Engineer: A glutamate sits among hydrophobic helix residues at the site on our target, a RelE/ParE family toxin from type II toxin-antitoxin systems, found in Maribellus.

The target is: MKLYVLKIHPFAESELMDARKWYNFQKENLGDEFIREVEAKLKQIISNPHRFRKIRSDVRVAVLKRFPFSVVFSIAESHVEIYSFFHHSRNPKIWKRRTK

The starting nanobody is: QVQLQESGGGLVQAGGSLRLSCAVSGSTSNLIRMDWYRQAPGKQRELVASLFLSFPPSYADSVKGRFTITRDNAKNTVYLQMNSLKPEDTAVYYCHARRGGGGGSGGGEDYWGQGTQVTVSS

Here is the predicted structure of the unmutated complex.
Amino acid sequence: MKLYVLKIHPFAESELMDARKWYNFQKENLGDEFIREVEAKLKQIISNPHRFRKIRSDVRVAVLKRFPFSVVFSIAESHVEIYSFFHHSRNPKIWKRRTK
Amino acid sequence: QVQLQESGGGLVQAGGSLRLSCAVSGSTSNLIRMDWYRQAPGKQRELVASLFLSFPPSYADSVKGRFTITRDNAKNTVYLQMNSLKPEDTAVYYCHARRGGGGGSGGGEDYWGQGTQVTVSS
Repeated sequence: MKLYVLKIHPFAESELMDARKWYNFQKENLGDEFIREVEAKLKQIISNPHRFRKIRSDVRVAVLKRFPFSVVFSIAESHVEIYSFFHHSRNPKIWKRRTK
Repeated sequence: QVQLQESGGGLVQAGGSLRLSCAVSGSTSNLIRMDWYRQAPGKQRELVASLFLSFPPSYADSVKGRFTITRDNAKNTVYLQMNSLKPEDTAVYYCHARRGGGGGSGGGEDYWGQGTQVTVSS
């Protein structure tokens, strides 16, 4: 069984912090609930990343339950690289520039 | 307004272990990232381990499986447990913290400790 290390693209970090701030502005603690769901999903991804659906030859997606976001990632030899915390109403071109 | 103080460095034989500590004081609110970096003589400073929010840690390939970063929020302290040390791990180890400024490609403040020397003899 292979252990994967998480690596998050800098733009994905920015997307996450923007989303957290936006949700907290909408309702007290909602952004923190969003972050907790992302954390749980990331743990699932690094424990078994191959279980998640491919959307391109080497790009996979994991959909959040309560929020209209997906974690867009790829699997490398020793790590999982997170390209985006992608809001479903946005143009997917945003993260495609971050993939090889 | 954030002060970082590393401790726990020293001389150790190859195969040995050390635990580094980084005590965090001052205005610690909204520190979104805590890292360990290292710099060996004649080399650029490199990221060793990172904690972003409460997410699973990230590690450099050269230390994966040997080093563990953890945080004790009650003590405002971040640790780096270093096992199976190699002479190549010899470096000054720096604690780093980043305060979030919100969105964008940064906008927050970075804070550095003074460093602690780790020397691994063969």

Numbering is sequential along each chain, not by an antibody scheme. How do they meet?

Analyst: Mainly through the binder's CDR2, which lies against that glutamate, E39, and nearby helix and strand residues. All structures and outcomes here are computed, so experiments might show something different. Edited residues are always the binder's, and the residues they touch are the target's.

Engineer: In CDR2, F52 rests on E13 and M17, and P56 on L6, K43 and I46. What about F52L with P56V?

Analyst: The variant ranks far worse, with no reliable pose. Shrinking the aromatic ring while freeing the proline's backbone may unsettle the loop.

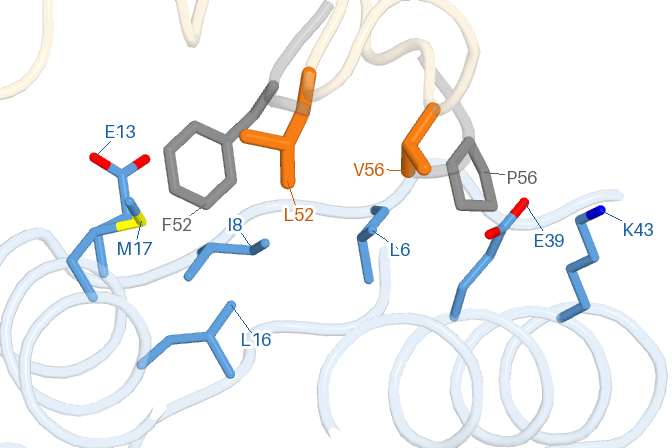
F52L and P56V on the parent's pose near target M17 and K43, with old side chains gray, new ones orange and target residues blue. Only one of the repeated predictions is pictured each time, with dashes for its possible hydrogen bonds; a bond that most other predictions lack is treated as absent in the text.

Engineer: And I32Q, P56F and S58W? I32 in CDR1 grazes M17, P56 has those same contacts, and S58 hydrogen-bonds to L6's backbone.

Analyst: Computed binding drops sharply, and the placement is uncertain. Two large rings may crowd the target's strand.

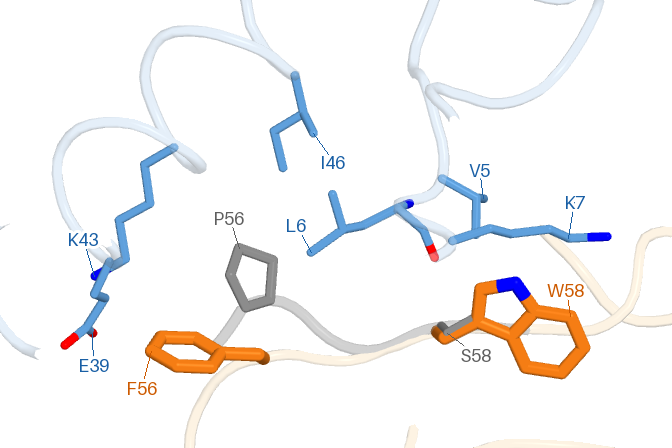
P56F and S58W on the parent's pose near target L6, K43 and I46.

Engineer: F55 nestles among I8, L16, I35, V38, E39 and L42, while E109 in CDR3 has no steady partner. Suppose F55S and E109R?

Analyst: It scores far below the parent sequence, without a dependable pose. Serine probably cannot fill the ring's hydrophobic pocket, though the charge reversal could also matter.

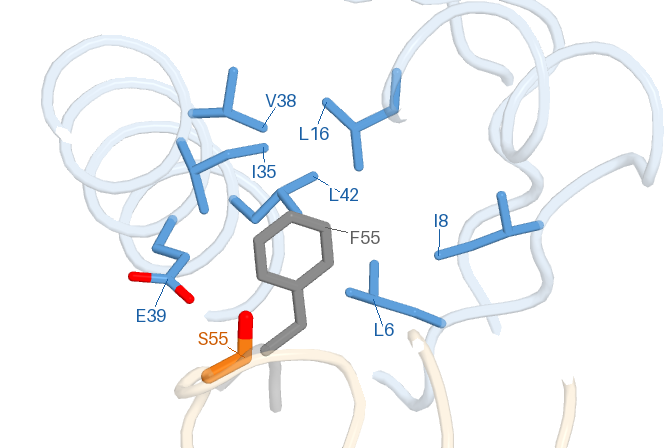
F55S beside target I8, L16, I35 and L42.

Engineer: What of S29F, I32L and P57E? S29 has no lasting contact, I32 brushes M17, and P57 brushes V5 and L6.

Analyst: These are predicted to impair binding greatly, leaving no trustworthy pose. Such light contacts don't explain that.

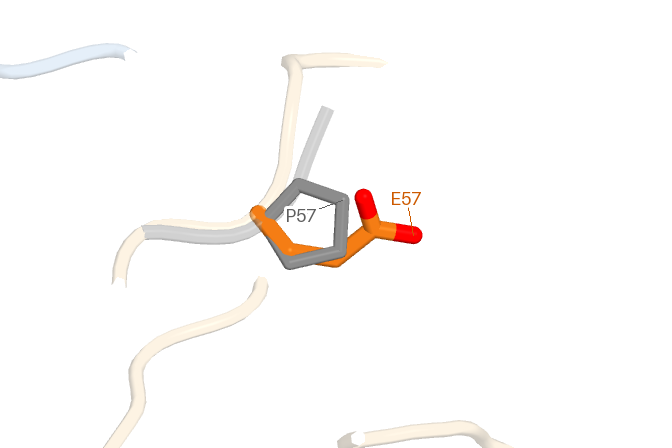
P57E on the parent's pose, with no target residue close enough to draw.

Engineer: F52 and L53 both lean on M17, F52 also on E13 and L53 on I35. How do F52I and L53T fare?

Analyst: Far worse, with the pose unresolved. Smaller, beta-branched side chains may cover the methionine poorly.

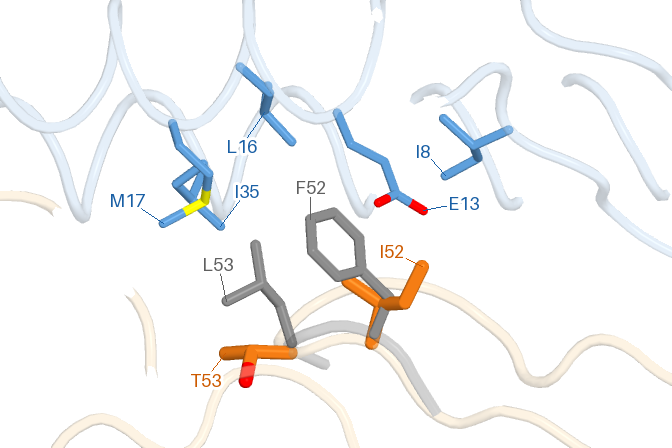
F52I and L53T on the parent's pose near target M17 and I35.

Engineer: S54 hydrogen-bonds to E39, and S58 to L6's backbone. What happens with S54K and S58K?

Analyst: This is expected to be a much weaker binder, with no clear placement. Lysine complements glutamate's charge, but may be too long to replace these short-range bonds.

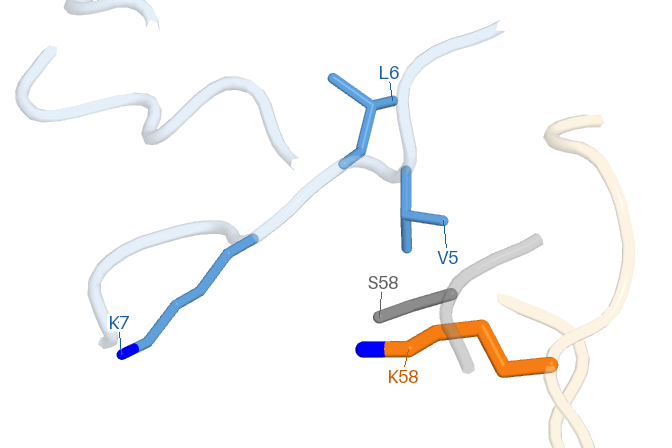
S58K beside target V5, L6 and K7.

Engineer: Consider F55S, P56V and G107N. F55 fills its pocket, P56 meets L6, K43 and I46, and G107 in CDR3 has no steady contact.

Analyst: The variant ranks better and becomes the parent sequence. The pose shifts: S55 hydrogen-bonds to E39, V56 lies against E39, L42 and K43, and N107 stays unengaged. Binder F52 leaves E13 and M17 for the pocket, L53 gains L16, I32 gains E13, and S58 loses its bond. F55S and P56V each appear in earlier losing variants, so the combination probably permits this rearrangement.

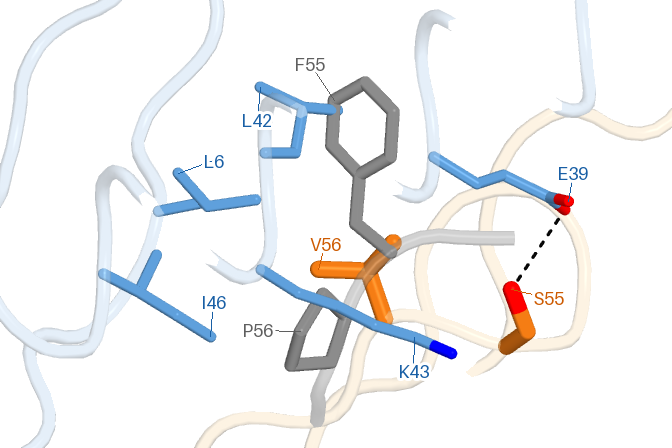
F55S and P56V near target E39, L42 and K43, with the old binder laid onto the new pose.

Engineer: F52 now touches L6, I8, L16 and L42, and G100 in CDR3 skims E13. What do F52L and G100A do?

Analyst: Computed binding goes up, and both carry forward. L52 retains just I8, while A100 sits on E13 and M17. Binder S54 and S55 add backbone bonds to E39, and S55 another to K43, though G104 loses its bond to S14. The smaller leucine may let CDR2 settle closer, or alanine's added packing may be responsible.

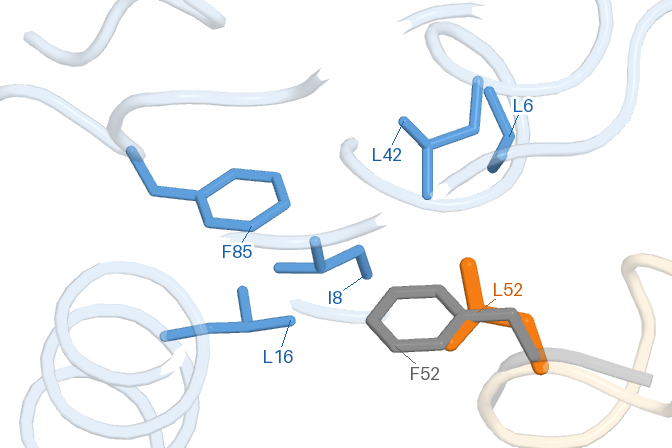
F52L among target L6, I8, L16 and L42.

Engineer: Take S55Y, G102K and G106I. S55 bonds to E39 and K43, G102 grazes S14 and D18, and G106's backbone bonds to S14.

Analyst: That scores far below the parent sequence. Y55 keeps the K43 bond but merely rests on E39, and binder S54 loses a bond to E39. K102 still only grazes, and I106 swaps its bond for packing on P10 and F11. The new packing apparently cannot repay the lost hydrogen bonds.

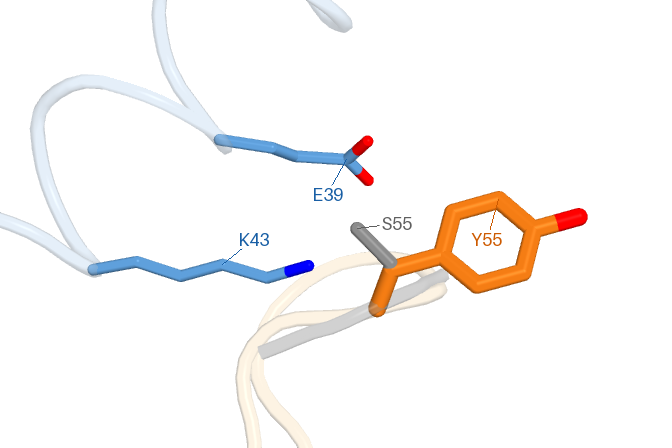
S55Y beside target E39 and K43.

Engineer: S54 holds E39 through side chain and backbone, and G104's backbone bonds to D18. How about S54M and G104Y?

Analyst: They are predicted to impair binding severely, and no credible pose emerges. Methionine lacks the hydroxyl, and tyrosine may hinder the loop's close approach.

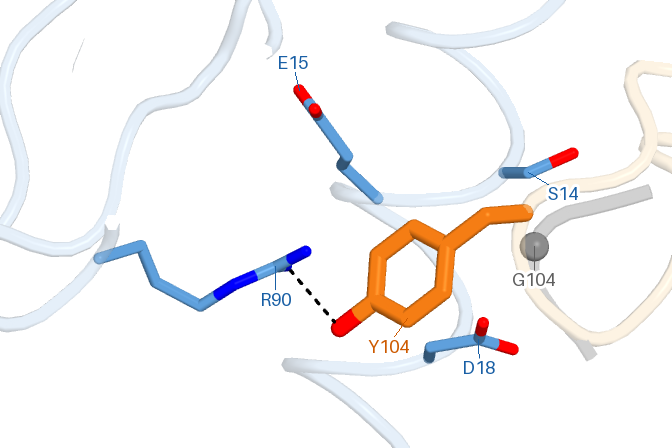
G104Y near target S14, E15 and D18.

Engineer: And L31S with G103L? L31 in CDR1 lightly touches M17, and G103's backbone bonds to D18.

Analyst: The pair ranks far worse, although both contacts survive. Binder L52 gains L6, but L53 loses I35 and S54 loses both bonds to E39. The cost seems to arise indirectly, in CDR2.

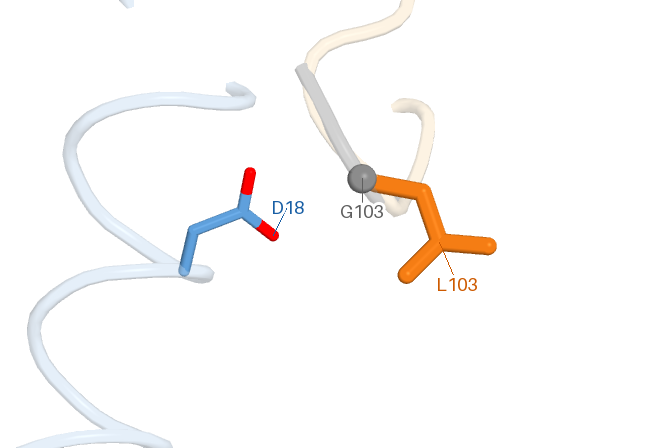
G103L beside target D18.

Engineer: S55 bonds to E39 and K43, while G101 and G106 bond to S14 through their backbones. What about S55A, G101H and G106I?

Analyst: Computed binding falls steeply, with no settled pose. Alanine removes a hydroxyl, and the bulkier residues may displace CDR3 from the helix.

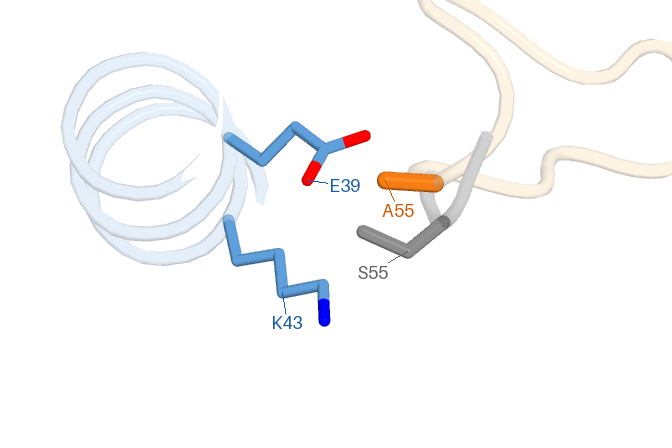
S55A on the parent's pose near target E39 and K43.

Engineer: R33 in CDR1 forms a salt bridge with E13, L52 touches I8, and G102 skims S14 and D18. Suppose R33K, L52F and G102L?

Analyst: The variant ranks worse. F52 reaches L6, I8, L16, L42 and F85, and L102 meets M17, but K33 loses the salt bridge and only brushes L6. That loss may outweigh the extra hydrophobic contact.

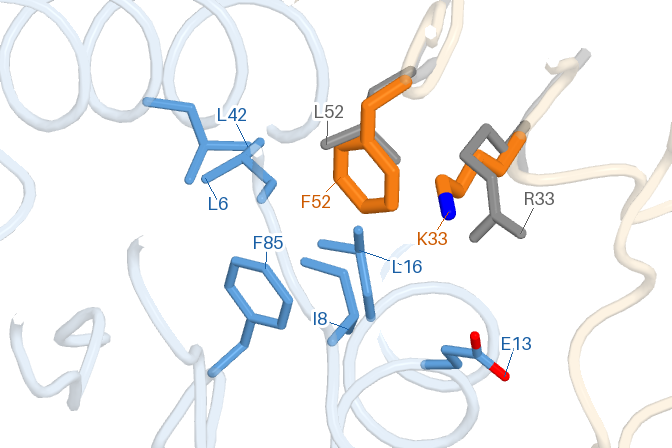
L52F and R33K near target I8, E13, L16 and L42.

Engineer: Neither P57 nor S58 now has a steady contact. What do P57T and S58D give?

Analyst: They are predicted to improve binding, and join the parent sequence. T57 stays unengaged, D58 just grazes V5, and binder S55 loses its backbone bond to K43. The contacts don't explain the gain.

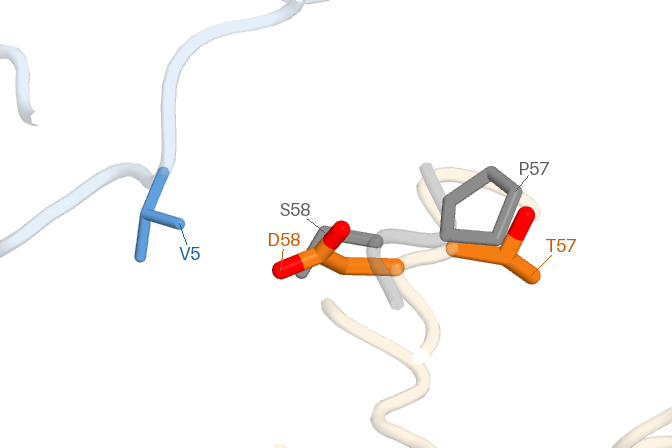
P57T and S58D near target V5.

Engineer: What about L31E, S55T and V56A? L31 brushes M17, S55 hydrogen-bonds to E39 and K43, and V56 lies against both.

Analyst: It is expected to be a far weaker binder, with its pose in doubt. Threonine keeps a hydroxyl, but its branch may fit badly, and alanine offers less packing.

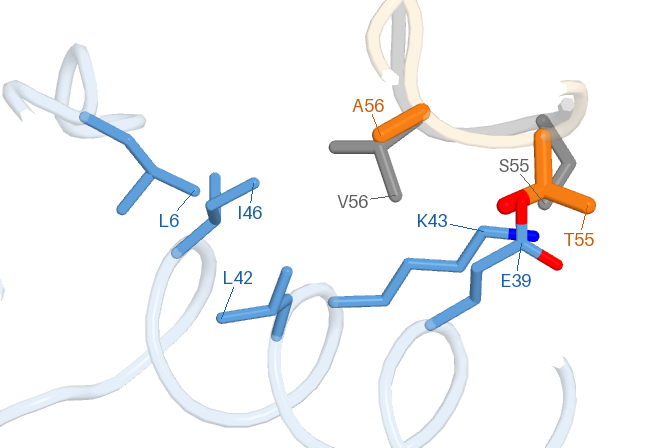
S55T and V56A on the parent's pose near target E39 and K43.

Engineer: V56 covers E39 and K43, A100 covers E13 and M17, and G104 bonds to D18. How do V56W, A100F and G104N compare?

Analyst: They score far below the parent sequence, yielding no reliable pose. The aromatic rings may be too large for these close contacts.

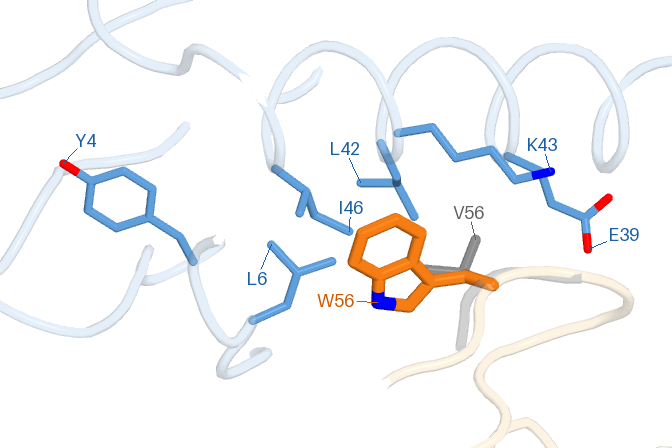
V56W on the parent's pose near target E39, L42 and K43.

Engineer: And S55G with G104A, where S55 bonds to E39 and K43, and G104's backbone to D18?

Analyst: Computed binding goes far down, and the placement is unclear. Glycine gives up the hydroxyl, and even a methyl at binder position 104 may restrict the loop.

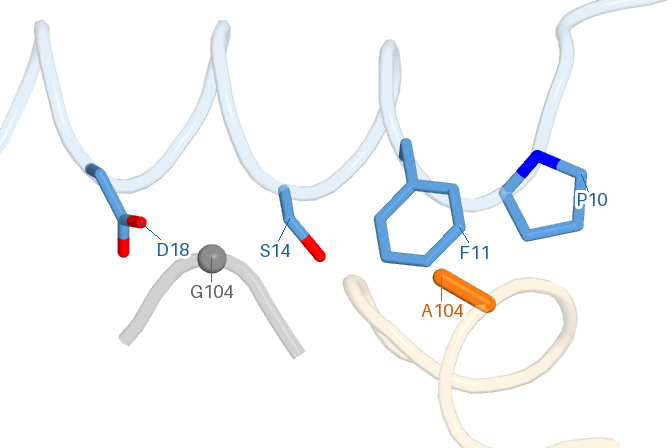
G104A on the parent's pose near target S14 and D18.

Engineer: Which design comes out best?

Analyst: The one carrying F52L, F55S, P56V, P57T, S58D, G100A and G107N. It ranks far better than the start, with a confidently predicted interface.

Its sequence is: QVQLQESGGGLVQAGGSLRLSCAVSGSTSNLIRMDWYRQAPGKQRELVASLLLSSVTDYADSVKGRFTITRDNAKNTVYLQMNSLKPEDTAVYYCHARRAGGGGSGNGEDYWGQGTQVTVSS

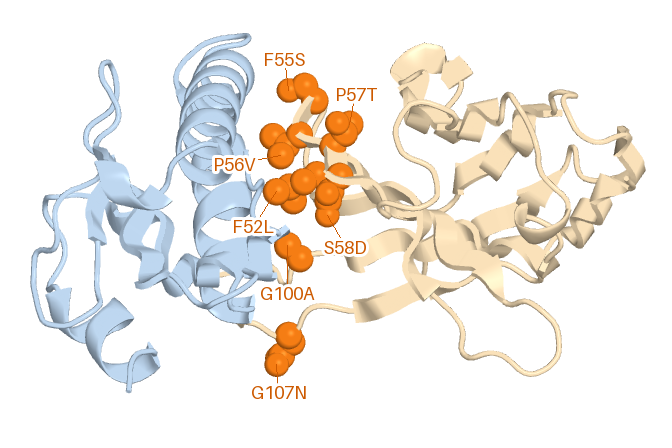
The final complex, with the target pale blue, the binder pale orange and changed side chains as orange spheres.

Engineer: So what does this target want?

Analyst: The predictions favor small polar residues around target E39 and K43: binder S54 and S55 supply hydrogen bonds, with V56 packing alongside. Medium hydrophobic side chains suit the neighboring surface, with binder L52 on I8, L53 on L16 and I35, and I32 on E13 and M17. In CDR3, they favor A100 on that same pair, R98 forming a salt bridge with E13, and glycines at 101, 103, 104 and 106 offering their backbones to target S14 and D18.

In this pose, they disfavor replacing those serines, enlarging those glycines, or trading polar bonds for bulky packing. Since every variant combines edits, these preferences are inferences, and an edit that loses in one setting can belong to a better design in another.